The target is the ATP-dependent Clp protease adaptor ClpS from Planctomycetota.

Target sequence: MTQPTATTNPLSIPRSSATTRPVSTPSTSVTKLPPWKVVLHNDAVNEMEHVVESLCRFARLSVPAATRCTMEAHKKGLSMVLATHREHAELVAEQLTSLSLCVTIEAC

Starting nanobody, numbered sequentially along its chain: EVQLVESGGGLVQPGGSLRLSCAASGRDVSRASFGWFRQAPGKGRELVASINESGSDIYYPDSVEGRFTISRDNAKRMVYLQMNSLRAEDTAVYYCAAHRLPPGGPGEIYWGQGTQVTVSS

Predicted starting complex, target first:
């Protein structure tokens, strides 16, 4: 019996470090470049229902998720709507902008 | 197509309770997310409760938190809004909305015709 760290079911390791990211190494060989994010900005013109509906349609968010994004943008000035590859982020941003929402995209 | 029919509205005194029902029919409604919105005279529609497809994620704005409860029964294709401790400012037409995600395309949102809730002494 090794130390009964009280835990065993053979605790293998913990360890190495709490992060568990060997790929926190800079090589990032298993990590792709960061995706692009679509960001909704607060505006004073659009009604809540329009913003929620637009996010449900073109960002494909559920009603609770779309509502949280809408409220977060109102309260904090901006909210991240989704993260995806660049061409898709551009398309979603174009769709939302055509519906009069204030939207930008950014590399993560 | 999805159709939504609200019921359960009516006249109630302050402090009272009502339960609204939304009967959903159509393709894949058990996989839709839902919201309850309300519109008071002269105002825009505001969300008062929402629930995701599985029922695992629910949102309420502060104005109704603790008083309103959304729930769903997928076997019966029903969504409910239990409204307790009603106040005059809850007077509005209440609408059920459904959001469905077809594969590969824009989400679809559908609205019911609404049911009137009046809170008055």

All structures and outcomes here are computed predictions, not measurements, and real binding may differ.

Binder Asn52, in CDR2, rests against target Pro64. What does the swap p.Asn52Thr do?

Result: The candidate ranks far worse than the starting design. Thr52 still meets Pro64, so the contacts do not explain the drop.

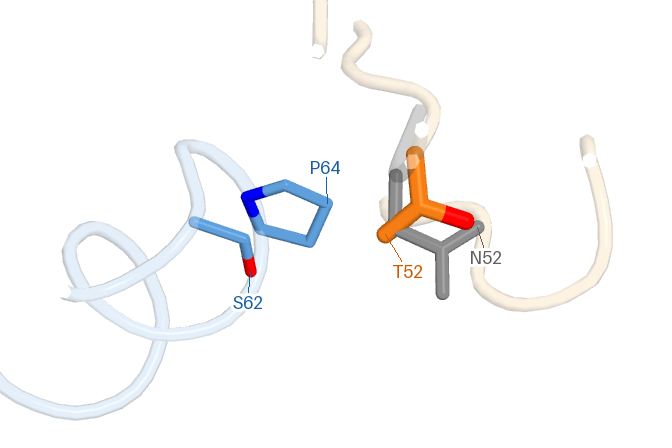
The swap p.Asn52Thr near target Ser62 and Pro64, with the old side chain gray, the new one orange and target residues blue. The close-ups each come from a single predicted structure, whose polar contacts are dashed; the text counts only contacts that most of the models share.

In CDR3, binder Pro106 lies against target Phe58. How does p.Pro106Ile fare?

Result: It ranks about level with the start and is not kept. Ile106 touches target Arg57 as well as Phe58, without evident benefit.

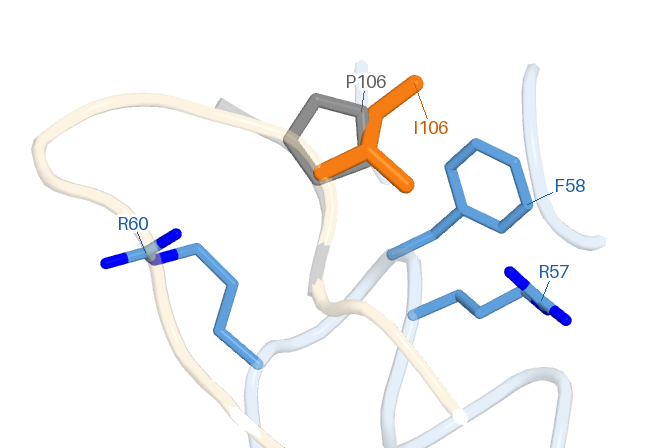
The swap p.Pro106Ile beside target Arg57, Phe58 and Arg60.

Binder Ser50 touches target Val63 and Pro64, binder Asn52 meets Pro64, and binder Pro102 hydrogen-bonds through its backbone to target Arg60. What follows from p.Ser50Gly, p.Asn52Asp and p.Pro102Val together?

Result: This candidate ranks better and becomes the best design so far. Gly50 and Asp52 only graze the target, Val102 keeps the backbone bond, and binder Ser33 gains packing against Val63. The binder may settle differently there, but no single swap can take the credit.

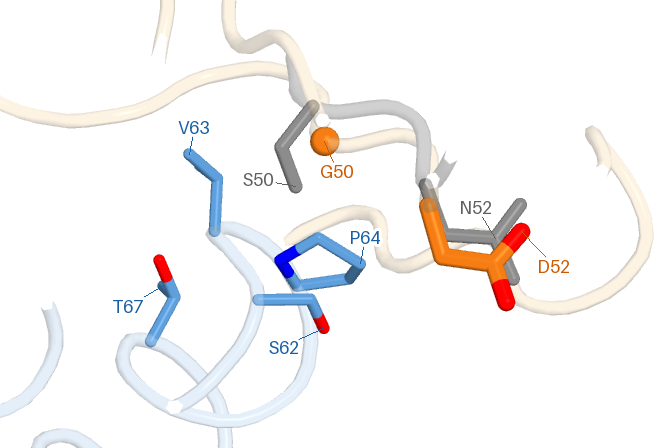
The swaps p.Ser50Gly and p.Asn52Asp near target Ser62, Val63, Pro64 and Thr67.

Binder Ile109 sits against Glu53, Cys56 and Arg57 on a target helix. What happens with p.Ile109Phe?

Result: The calculation favors it, and Phe109 joins the best design so far. It touches the same residues, perhaps covering them better with its broad ring. Binder Arg45 trades its salt bridge to target Glu49 for a backbone hydrogen bond, and binder Gly107 gains a bond to Arg57.

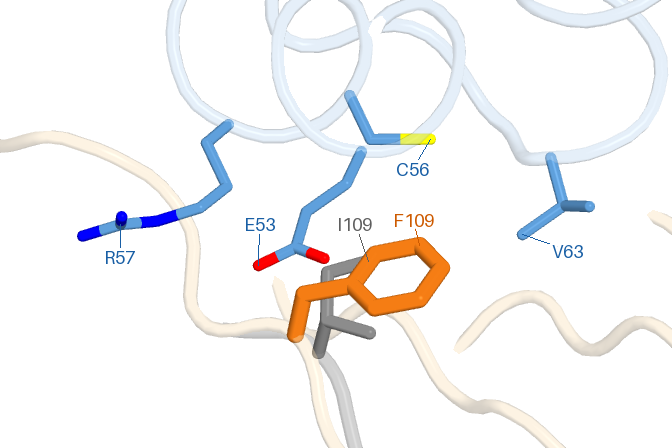
The swap p.Ile109Phe among target Glu53, Cys56, Arg57 and Val63.

With binder Phe109 covering target Glu53, Cys56 and Arg57, how does p.Phe109Leu compare?

Result: It ranks worse, so Phe109 stays. Leu109 reaches only Glu53, suggesting that this patch needs breadth as well as hydrophobicity.

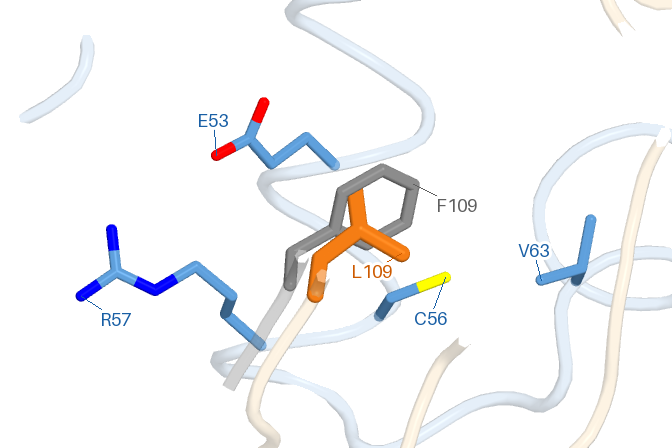
The swap p.Phe109Leu among target Glu53, Cys56, Arg57 and Val63.

In CDR1, binder Ser33 nestles against target Ser62 and Val63 and hydrogen-bonds to the Val63 backbone. What does p.Ser33Trp do?

Result: The calculation strongly disfavors it and finds no reliable placement for the binder. Tryptophan is probably too bulky here, and it lacks serine's hydroxyl.

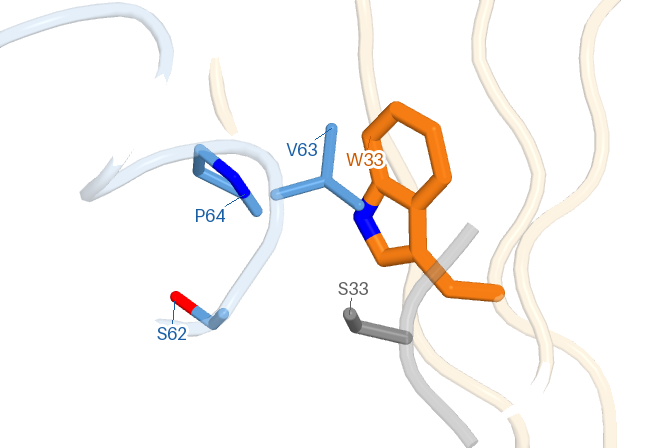
The swap p.Ser33Trp near target Ser62, Val63 and Pro64.

Binder Gly50 grazes target Val63 and Pro64, the binder Ile58 backbone bonds to target Arg68, and binder His99 hydrogen-bonds to the target backbone at Cys56 and Leu61. How do p.Gly50Leu, p.Ile58Leu and p.His99Met fare?

Result: The candidate ranks far worse. The binder sits differently, with Leu50 against target Pro64, Thr67 and Arg68, Met99 against target Val63 and Thr67, and Leu58 lacking a stable partner. Added bulk at 50 and the loss of histidine's hydrogen bonds could both contribute.

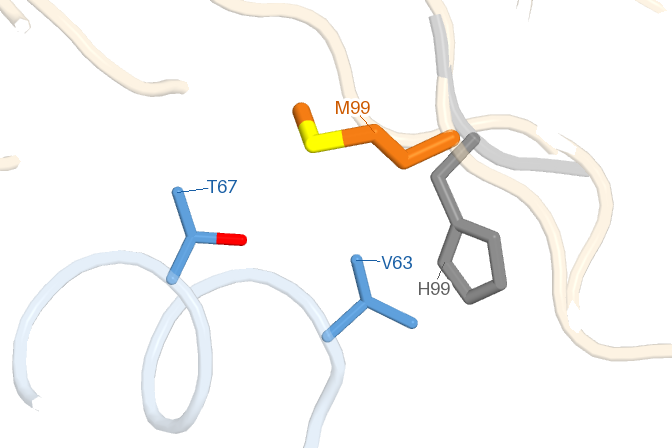
The swap p.His99Met near target Val63 and Thr67, with the old binder overlaid on the new pose.

Binder Tyr59 lies along target Pro64, Thr67 and Arg68. What is the effect of p.Tyr59Val?

Result: The ranking hardly moves, and Tyr59 stays. Valine reaches the same residues, so the aromatic ring appears dispensable.

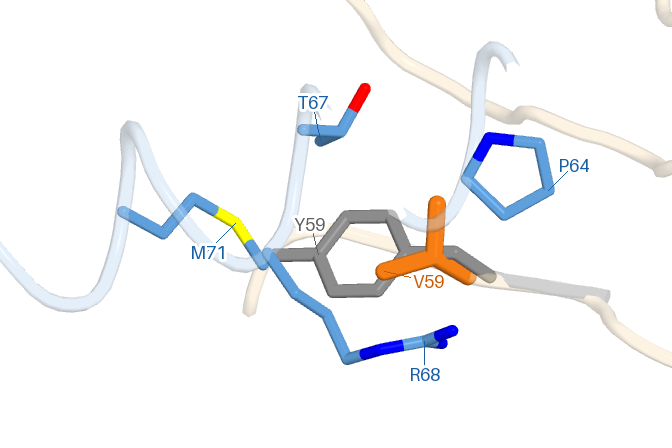
The swap p.Tyr59Val beside target Pro64, Thr67, Arg68 and Met71.

Binder Gly50 skims target Val63 and Pro64, binder His99 bonds to target Cys56 and Leu61, and the binder Val102 backbone bonds to target Arg60. What about p.Gly50Ser, p.His99Phe and p.Val102Pro?

Result: This combination is strongly disfavored. Ser50 meets Pro64, Pro102 loses steady contact, and Phe99 lies against target Glu53, Cys56 and Val63. Since the other swaps restore starting residues, suspicion falls on phenylalanine, whose ring cannot make histidine's hydrogen bonds.

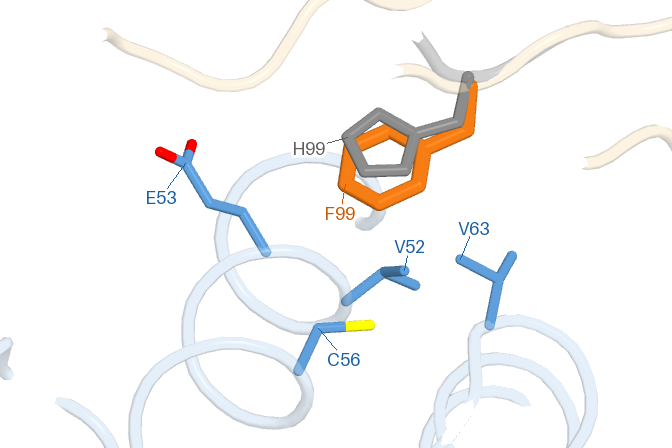
The swap p.His99Phe near target Val52, Glu53, Cys56 and Val63, with the old binder overlaid on the new pose.

Target Arg68 forms a salt bridge with binder Asp57 and a hydrogen bond with the binder Ile58 backbone, while binder Phe109 covers target Glu53, Cys56 and Arg57. How do p.Asp57Glu, p.Ile58Glu and p.Phe109Asn compare?

Result: They rank worse than the best design so far. Glu57 keeps the salt bridge, but Glu58 loses the backbone bond. Asn109 bonds to the Glu53 backbone yet leaves Cys56, and binder His99 loses its bond to target Leu61. The new polar contact apparently cannot offset these losses.

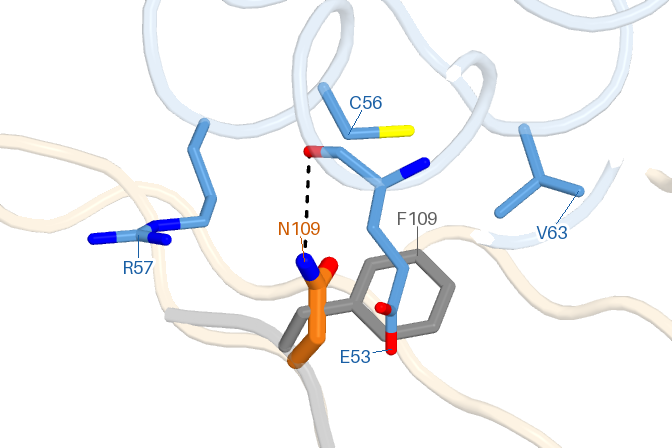
The swap p.Phe109Asn among target Glu53, Cys56, Arg57 and Val63.

Binder Ile51 and Asp52 brush target Pro64, and the binder Gly105 backbone bonds to target Arg60. What comes of p.Ile51Phe, p.Asp52Gly and p.Gly105Tyr?

Result: The calculation disfavors this candidate. Phe51 and Gly52 remain peripheral, while Tyr105 reaches target Phe58, Leu91 and Gln95. Binder Ser33, Leu47 and Asp57 each lose some packing, which may outweigh that gain.

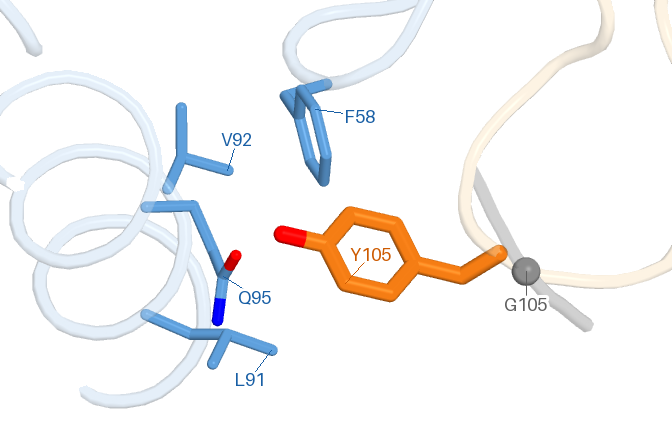
The swap p.Gly105Tyr near target Phe58, Leu91, Val92 and Gln95.

Binder Gly50 skims target Val63 and Pro64, while binder Leu101 and the Val102 backbone meet target Arg60. What do p.Gly50Ser, p.Leu101Ala and p.Val102Arg do?

Result: The candidate ranks about the same and is not kept. Ser50 settles against Val63 and Pro64, Ala101 has no lasting contact, and Arg102 retains the backbone bond. These particular side chains seem to matter little.

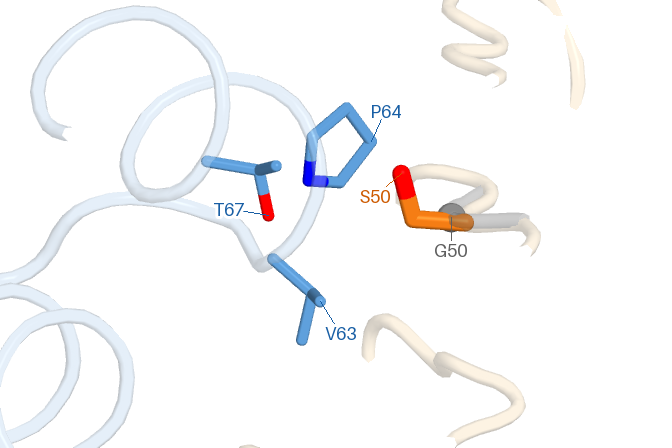
The swap p.Gly50Ser beside target Val63, Pro64 and Thr67.

The backbones of binder Ile58 and Gly107 bond to target Arg68 and Arg57, respectively, and binder Phe109 spans target Glu53, Cys56 and Arg57. How do p.Ile58Leu, p.Gly107Glu and p.Phe109Leu fare?

Result: Together they rank far worse. Leu58 keeps its bond, Glu107 loses the bonds to Arg57, and Leu109 reaches only Glu53. The drop exceeds that for p.Phe109Leu alone, possibly because glycine lets the loop approach Arg57 closely.

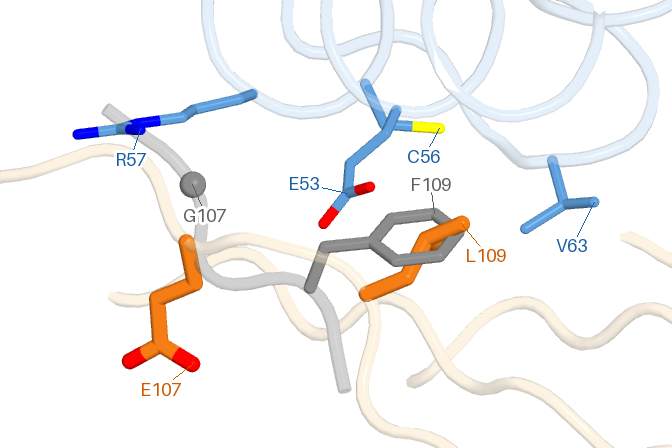
The swaps p.Phe109Leu and p.Gly107Glu near target Glu53, Cys56, Arg57 and Val63.

Binder Gly50 grazes target Val63 and Pro64, while binder His99 bonds to target Cys56 and Leu61 and binder Phe109 covers target Glu53, Cys56 and Arg57. What follows from p.Gly50Ser, p.His99Asn and p.Phe109Ile?

Result: This candidate is disfavored. Ser50 touches Val63 and Pro64, Asn99 bonds to Leu61 but not Cys56, and Ile109 misses Arg57. Undoing the earlier gain at 109 could account for the decline, leaving asparagine's cost uncertain.

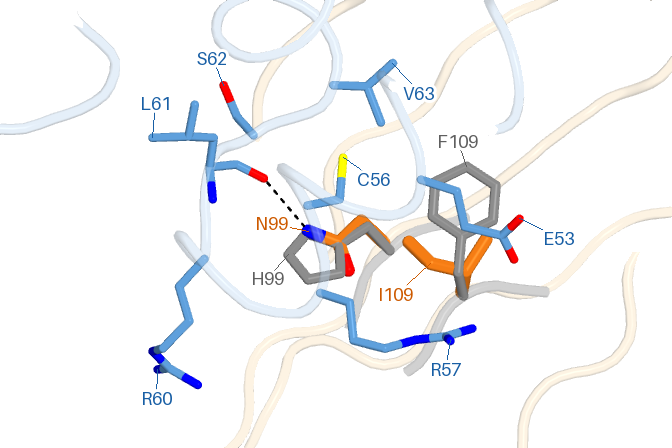
The swaps p.His99Asn and p.Phe109Ile near target Glu53, Cys56, Arg57 and Leu61.

Binder Ser33 bonds to target Val63, binder Leu101 touches target Arg60, and binder Phe109 covers the helix around target Cys56. What happens with p.Ser33Tyr, p.Leu101Val and p.Phe109Leu?

Result: The candidate ranks far worse, with no dependable binding arrangement predicted. The resemblance to p.Ser33Trp suggests crowding at 33, although Leu109 probably adds a penalty.

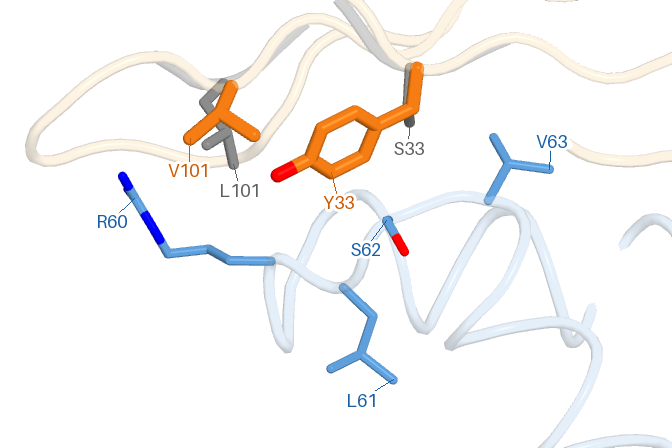
The swaps p.Ser33Tyr and p.Leu101Val near target Arg60, Leu61, Ser62 and Val63.

Binder Gly105 hydrogen-bonds through its backbone to target Arg60. How does p.Gly105Ala compare?

Result: The calculation has no clear preference, and Gly105 stays. Ala105 keeps the bond, so there appears to be room for a methyl group.

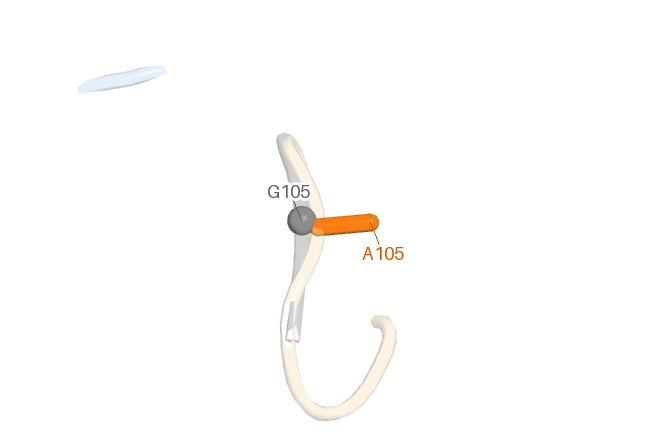
The swap p.Gly105Ala, with no target residue close enough to be drawn.

Binder Ser33 bonds to target Val63, binder Phe34 brushes target Val63 and Pro64, and the binder Ile58 backbone bonds to target Arg68. What do p.Ser33Leu, p.Phe34Leu and p.Ile58Arg do?

Result: They are strongly disfavored. Leu33 touches only target Ser62 and loses the hydrogen bond, Leu34 grazes Val63, and Arg58 keeps its bond. Losing serine's hydroxyl is a plausible cause, though the swap at 34 might also disturb the nanobody's core.

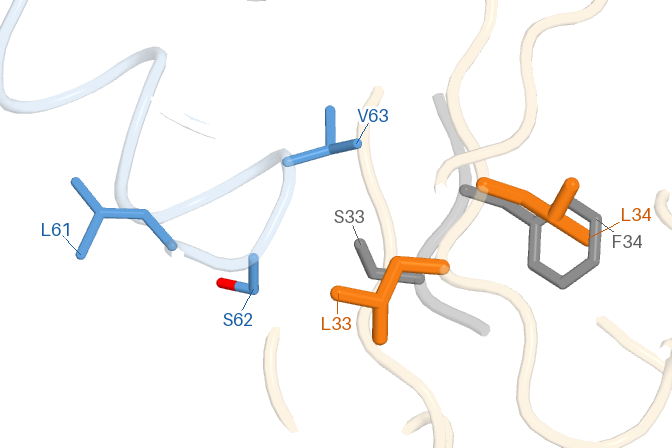
The swaps p.Ser33Leu and p.Phe34Leu near target Leu61, Ser62 and Val63.

Binder Leu101 leans on target Arg60. What is the effect of p.Leu101Glu?

Result: The ranking is essentially unchanged, and Leu101 stays. Glu101 forms a salt bridge with Arg60, but binder His99 and Val102 lose their contacts with that arginine, perhaps cancelling the gain.

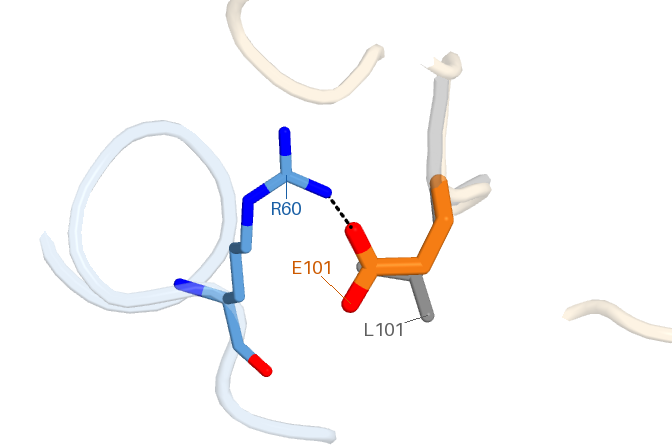
The swap p.Leu101Glu beside target Arg60.

Binder Ser33, Ile58 and Gly107 hydrogen-bond to target Val63, Arg68 and Arg57, respectively. How do p.Ser33Tyr, p.Ile58Tyr and p.Gly107Thr fare?

Result: This candidate ranks far worse, and the binder cannot be placed with confidence. Bulk at 33 is again a likely cause, though the other swaps may contribute.

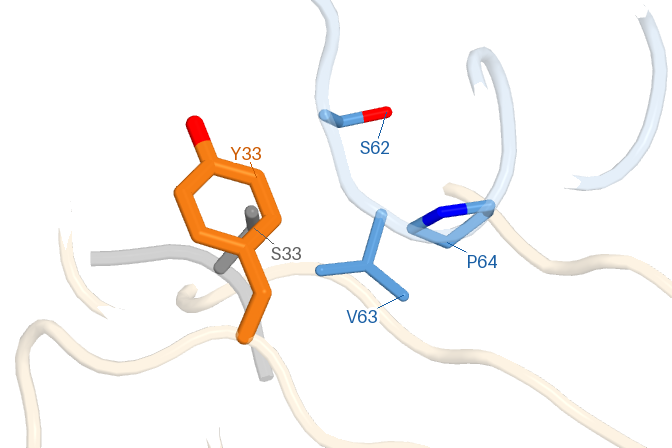
The swap p.Ser33Tyr near target Ser62, Val63 and Pro64.

The best design overall carries p.Ser50Gly, p.Asn52Asp, p.Pro102Val and p.Ile109Phe. It ranks far better than the start, and its interface is confidently predicted.

Final sequence: EVQLVESGGGLVQPGGSLRLSCAASGRDVSRASFGWFRQAPGKGRELVAGIDESGSDIYYPDSVEGRFTISRDNAKRMVYLQMNSLRAEDTAVYYCAAHRLVPGGPGEFYWGQGTQVTVSS

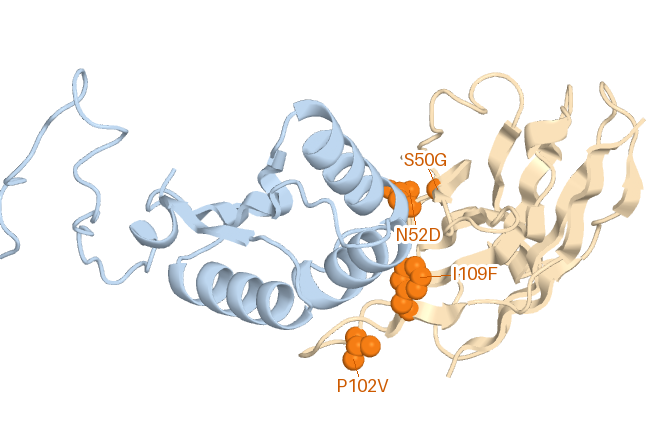
The final complex, with the target pale blue, the binder pale orange and side chains that differ from the start as orange spheres.

The predictions favor a binder that hydrogen-bonds to the target's backbone and covers the helix around Cys56. On the binder, that means a small serine at 33 for target Val63, histidine at 99 for target Cys56 and Leu61, glycine at 107 for target Arg57, and phenylalanine at 109 across target Glu53, Cys56 and Arg57. The evidence for 99 and 107 comes only from combined swaps. Around these, an acidic binder residue at 57 pairs with target Arg68, and the binder's framework residues Phe37, Arg45 and Trp111 meet target Glu49.

Binder positions 59, 101, 102, 105 and 106 tolerate some change, though extra contacts there bring no evident reward. The predictions disfavor bulk at 33, threonine at 52 and smaller replacements for Phe109, as well as combinations that make 99 hydrophobic or give 107 a side chain.